# A minibinder against L-threonylcarbamoyladenylate synthase

The binder covered a patch of L-threonylcarbamoyladenylate synthase built mostly from helices and loops. Nonpolar side chains formed the middle of this surface, bordered by arginines, acidic residues and exposed backbone. All structures and binding outcomes described here were computed, not measured.

Target sequence: MPDTYDLSDSAQLLAGMRQARQAIGRGELVIVPTDTVYGVAADAFSAAAVAKLLSAKGRDRTSPPPVLIANRAMATALAEHLPESLDPLLEMHWPGPLTIIVRARPSLGWDLGDTNGTVALRIPAHPLTAELLEDTGPLAVSSANLHGMPAPHTAGRAAGMIGGAVAVVLDAGEVGEGYEPHEKQNGSTIIDASRDDGLLRIVRQGVLSEETIRELVGDDALTVDAPEAEPPVEEAPVEEPPVEEASAKDD

Starting binder sequence: MMDRKRLVEMLLKELKKALKKLGLEDAIEFAEESLKVIENKPGRESSKNAFKFLLFLILDKKTKMTDEQIVRFANGIFDEVYDRWEAEEKKK

The 92-residue binder laid helix 3 across the patch, with helix 2, helix 4 and the connecting loops at the edges. Each step altered the parent sequence, meaning the best design up to that point, and was compared with it.

## Helix 3 and its flanking helices

Step 1 changed S to K at position 46, early in helix 3. The binder's serine had hydrogen-bonded to target D43 and rested against the target's own S46. The substitution was predicted to destabilize the complex severely, and no reliable binding arrangement emerged. Although lysine can pair with aspartate, it was probably too long for this space.

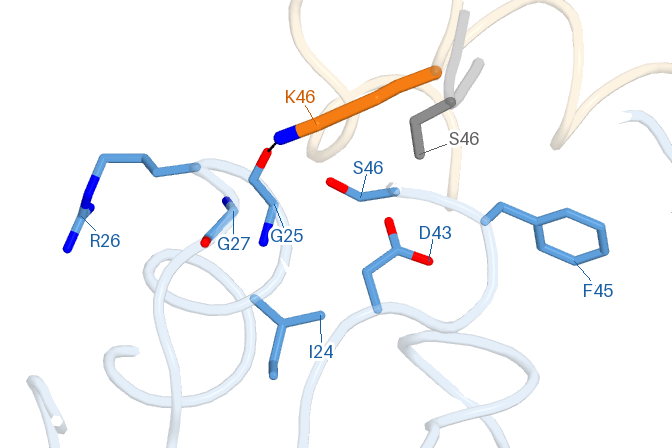
S to K at binder position 46, with the old side chain in gray, the new one in orange, and target residues including D43, F45 and S46 in blue. Dashes in these pictures mark polar contacts in a single prediction; the text follows the consensus of the predictions, so the two can differ.

Step 2 substituted V to H at position 37 in helix 2, where valine had leaned on target T136. Predicted binding was essentially unchanged, and the parent sequence kept valine. Histidine lay against target D135 instead, apparently trading one modest contact for another.

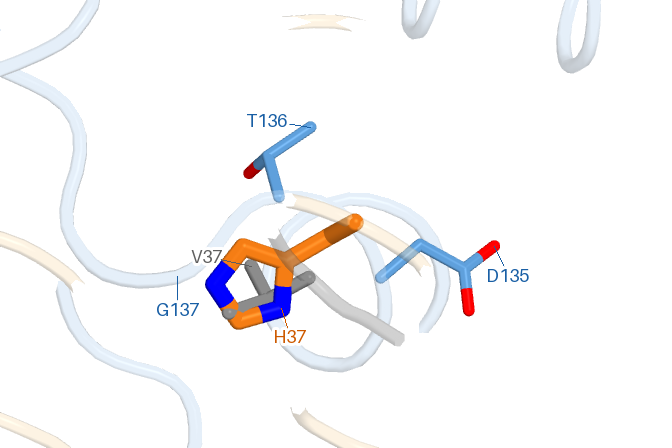
V to H at binder position 37, beside target D135, T136 and G137.

In step 3, the substitution was D to L at position 67 in helix 4, whose aspartate had formed a salt bridge with target R105. It was computed to be highly unfavorable. The binder could no longer be placed with confidence, plausibly because leucine offered the arginine neither an opposite charge nor a hydrogen-bond acceptor.

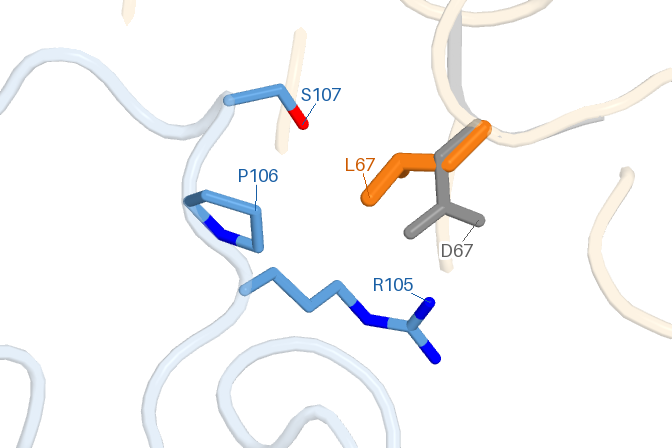
D to L at binder position 67, overlaid on the parent's pose near target R105, P106 and S107.

Step 4 changed L to T at position 57 in helix 3. Leucine had covered target A73 and A77. Binding was predicted to weaken greatly, with no dependable pose remaining. Alanines project very little from a helix, so the shorter, more polar threonine likely failed to reach and bury them.

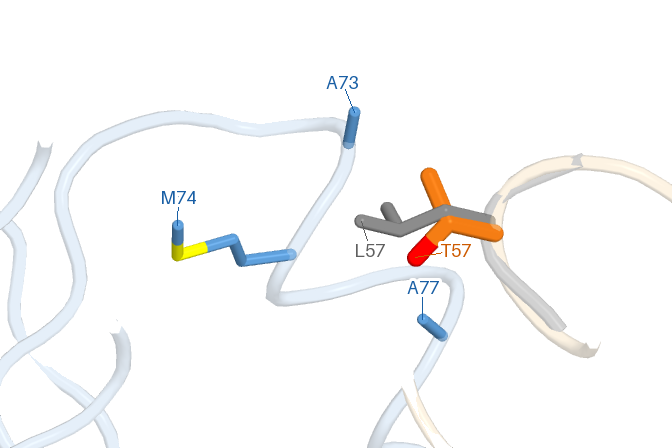
L to T at binder position 57, facing target A73, M74 and A77.

Step 5 combined E to Y at position 45 with S to F at position 46. Glutamate had only grazed target F45, while serine had contacted target D43 and S46. Together the substitutions were predicted to destabilize the complex strongly, leaving its geometry uncertain. Crowding by a ring at position 46 was a reasonable explanation, though this step could not separate the two effects.

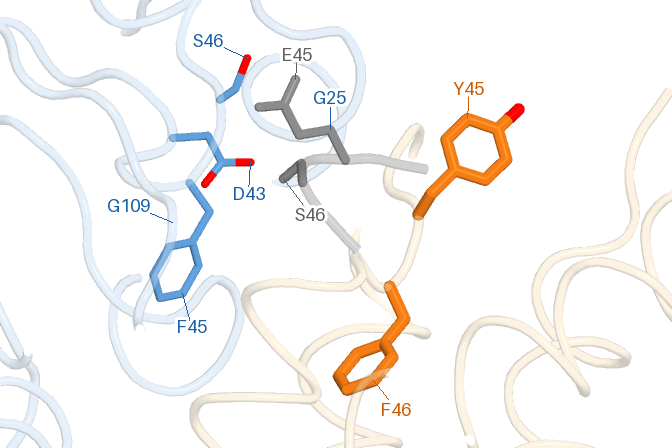
E to Y at binder position 45 and S to F at position 46, overlaid on the parent's pose near target D43, F45, S46 and G109.

Step 6 returned to the leucine over target A73 and A77, changing L to F at position 57. The computed effect was very unfavorable, and no convincing pose was found. Since both threonine and phenylalanine fared badly, the site seemed to require leucine's size and shape as well as its nonpolar character.

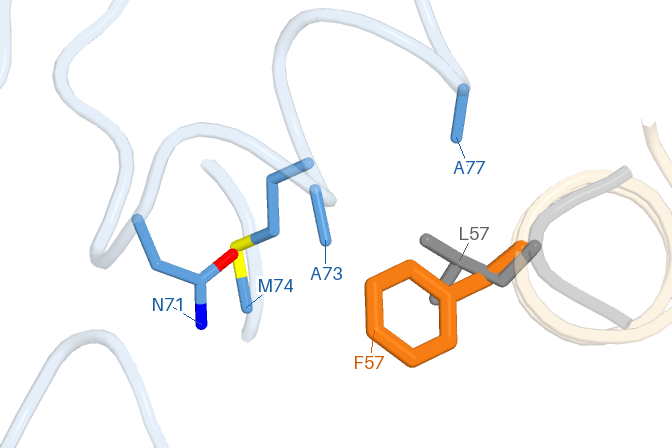
L to F at binder position 57, with target N71, A73, M74 and A77.

Step 7 changed S to N at position 46, again replacing the hydrogen-bond partner of target D43. This was predicted to weaken binding. Asparagine made only glancing contact with target F45 and S46. Binder L57 picked up target M74, but binder A50 left target F45, and binder K52 lost its hydrogen bond to the backbone of target L108. Even a modest increase in size may have shifted helix 3.

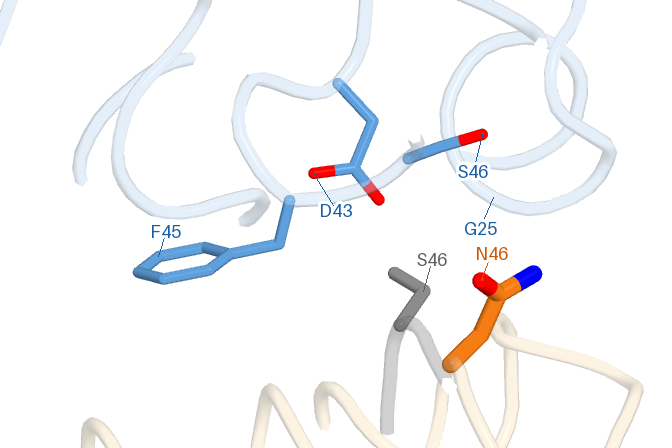
S to N at binder position 46, near target G25, D43, F45 and S46.

Step 8 paired A to V at position 50 with F to Y at position 56, both in helix 3. Alanine had touched target F45, and phenylalanine had lain against target A77 and R105. The pair was predicted to weaken binding sharply and gave no trustworthy pose. Valine's branching or tyrosine's added hydroxyl could have disturbed the fit, but neither was tested alone.

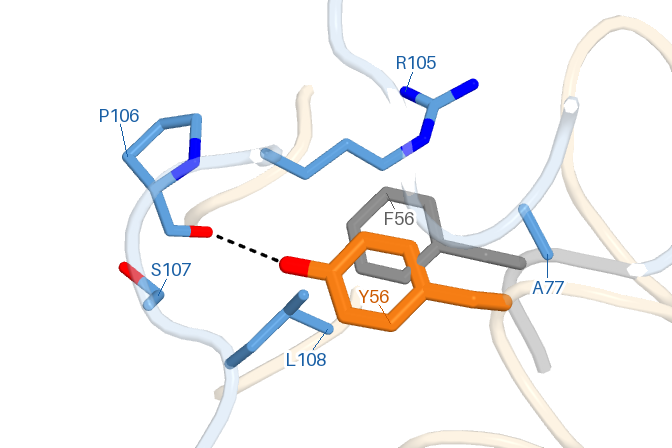
F to Y at binder position 56, with target A77, R105, S107 and L108.

## The end of helix 2 and the face of helix 3

Step 9 substituted N to Q at position 40, at the end of helix 2, where asparagine had brushed target R21, G25 and D135. The change was computed to be roughly neutral and was not retained. Glutamine skimmed target R21, G25 and R26, suggesting that neither amide contributed much.

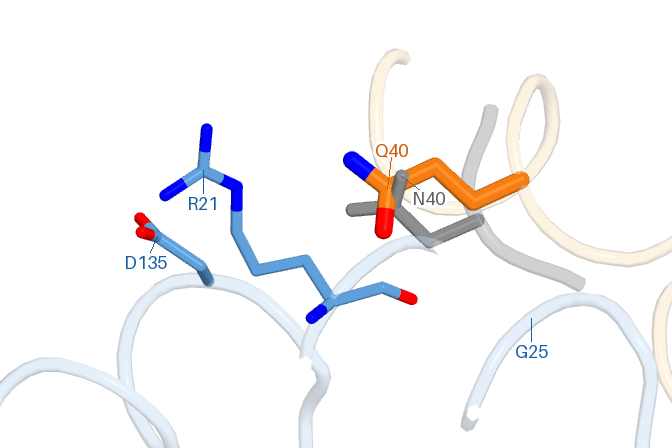
N to Q at binder position 40, near target R21, G25 and D135.

Step 10 changed A to K at position 50 and F to D at position 56. The alanine had met target F45, and the phenylalanine target A77 and R105. This combination was predicted to destabilize the complex. The binder adopted a different pose, in which its K50 formed salt bridges with target E131, E134 and D135, while its D56 touched target L14 and paired with target R18. These charge pairs apparently did not make up for the original interface.

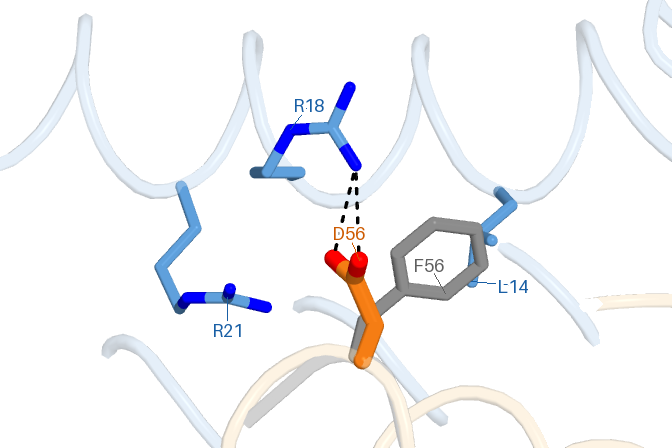
F to D at binder position 56, with the parent binder overlaid on the variant's pose near target L14, R18 and R21.

In step 11, the substitution was N to E at position 49 in helix 3. Asparagine had sat against target F45 and hydrogen-bonded to its backbone. The result was computed to be unfavorable. Glutamate still touched target F45, but now also met target G109 and bonded to that backbone instead. As in step 7, binder L57 gained target M74, while binder A50 and K52 lost their contacts. Glutamate lacks asparagine's hydrogen-bond donor, and its change of partner may have pulled the helix out of place.

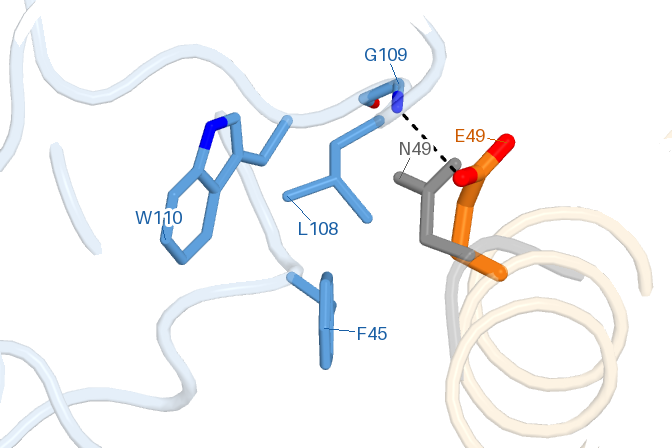
N to E at binder position 49, beside target F45, L108, G109 and W110.

Step 12 made the change of F to D at position 56 alone, removing the ring from target A77 and R105. It was predicted to destabilize the complex profoundly, and no clear pose remained. A possible charge pair with the arginine was evidently no replacement for nonpolar packing. The milder loss in step 10 suggested that lysine at position 50 had supported the alternative pose there.

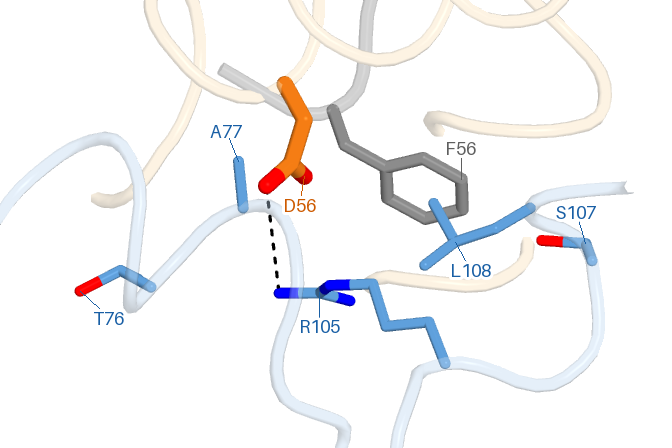
F to D at binder position 56, with target T76, A77, R105 and L108.

Step 13 isolated E to Y at position 45, where glutamate had scarcely reached target F45. Binding was predicted to weaken. Tyrosine hydrogen-bonded to the backbone of target G109, but target F45 lost both its backbone bond to binder N49 and its contact with binder A50. The new bond seemed to cost more than it supplied. The larger loss in step 5 also pointed to an added penalty from phenylalanine at position 46.

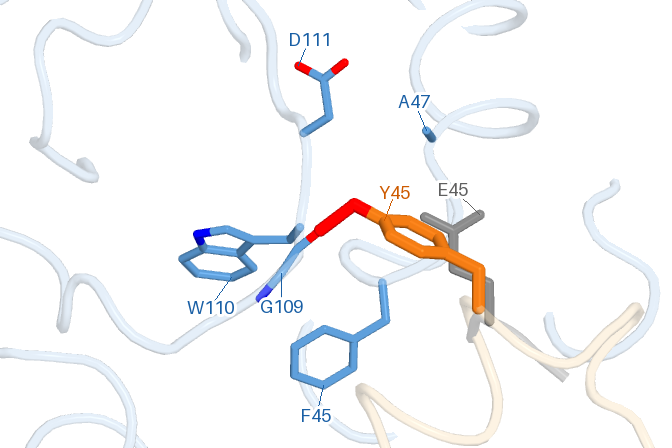
E to Y at binder position 45, near target F45, G109 and W110.

Step 14 changed F to K at position 56, again replacing the ring that met target A77 and R105. This was computed to be strongly unfavorable, and the binder's placement became uncertain. Repulsion from the arginine may have contributed, but because both charges fared poorly here, loss of the nonpolar ring was the simpler explanation.

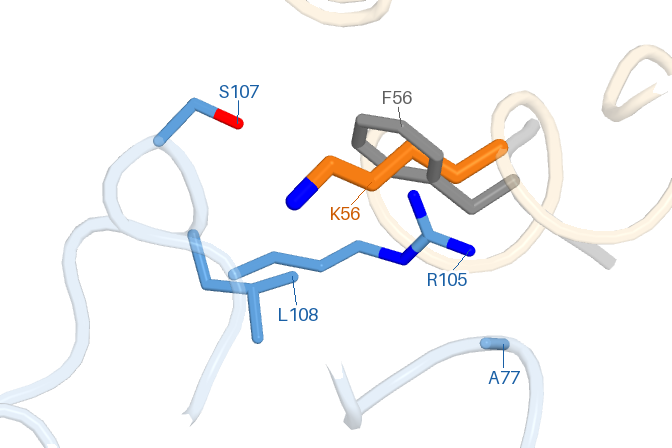
F to K at binder position 56, overlaid on the parent's pose near target A77, R105, S107 and L108.

## The loop between helices 2 and 3 and its surroundings

Step 15 substituted G to F at position 43, a loop site that had made no consistent contact with the target. Binding was predicted to strengthen greatly, and the variant became the parent sequence. Phenylalanine settled against target R26. An aromatic ring can cover an arginine's aliphatic stem or flat charged end, so the gain probably came from newly buried surface.

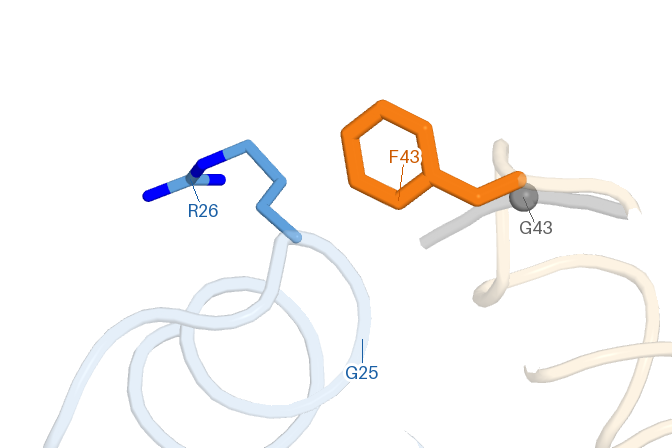
G to F at binder position 43, beside target G25 and R26.

Step 16 combined V to I at position 37 with A to Y at position 50. Valine had contacted target T136, and alanine target F45. The pair was predicted to stabilize the complex, and both were carried forward. Isoleucine spanned target D135 and T136, while tyrosine lay against target F45. Binder N49 gained contact with target G109, and binder S46 lost a contact it had with target F45 in the parent sequence. The larger side chains may have filled the interface more fully, although neither could be credited alone.

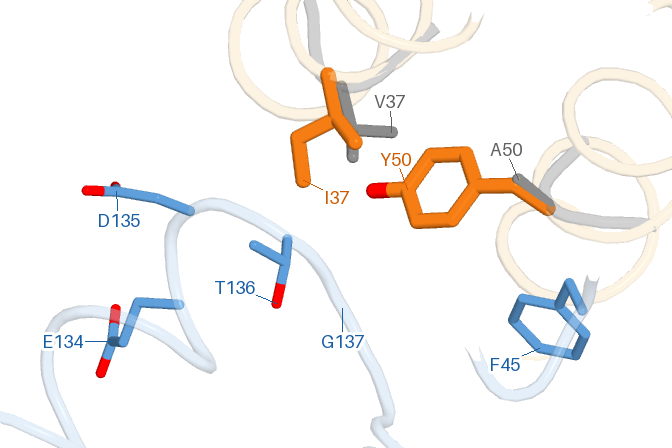
V to I at binder position 37 and A to Y at position 50, with target F45, E134, D135 and T136.

Step 17 changed P to N at position 42, where the parent sequence's proline had rested on target R26. The substitution was computed to be favorable and was kept. Asparagine touched target G25 and R26, and its backbone hydrogen-bonded to that of G25. Binder K41 recovered the bond to the backbone of target T136 seen in the starting design, and binder S46 regained target F45. Replacing proline frees a backbone NH and relaxes the chain, which likely let the loop seat better.

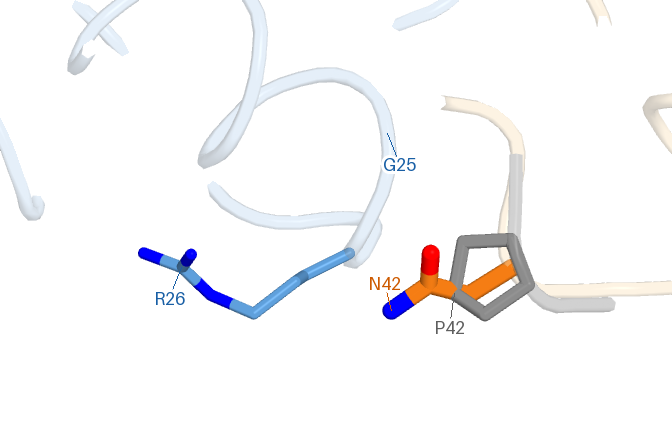
P to N at binder position 42, next to target G25 and R26.

## The interface as a whole

The best design carried I37, N42, F43 and Y50, and was predicted to bind far more strongly than the starting design.

Final binder sequence: MMDRKRLVEMLLKELKKALKKLGLEDAIEFAEESLKIIENKNFRESSKNYFKFLLFLILDKKTKMTDEQIVRFANGIFDEVYDRWEAEEKKK

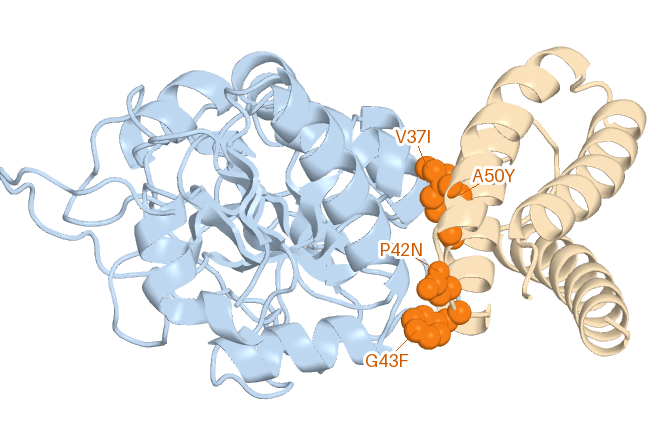
The whole final complex, with the target in pale blue, the binder in pale orange, and side chains that differ from the start as orange spheres.

The predictions favored a closely fitted nonpolar face on helix 3. Binder F53, which was never varied, sat among target F45, M74, A77, L78 and P138. Beside it, position 56 did best with phenylalanine against target A77, R105 and L108, and position 57 with leucine over target A73 and A77.

Around that center, they favored a small serine at binder position 46, an asparagine at 49 to bond with the backbone of target F45, and an aspartate at 67 to pair with target R105. Further polar links were modelled but untested: binder K41 to target D43, binder K52 to the backbone of target L108, and binder D60 to target R105.

At the edge, the predictions preferred an aromatic ring at binder position 43 against target R26, asparagine over proline at 42, and isoleucine at 37 together with tyrosine at 50. They argued against larger residues at 46, a charge at 56, threonine or phenylalanine at 57, and a nonpolar replacement at 67. They also disfavored tyrosine at 45 and glutamate at 49, whose new hydrogen bonds to target G109 came at the expense of existing contacts with target F45.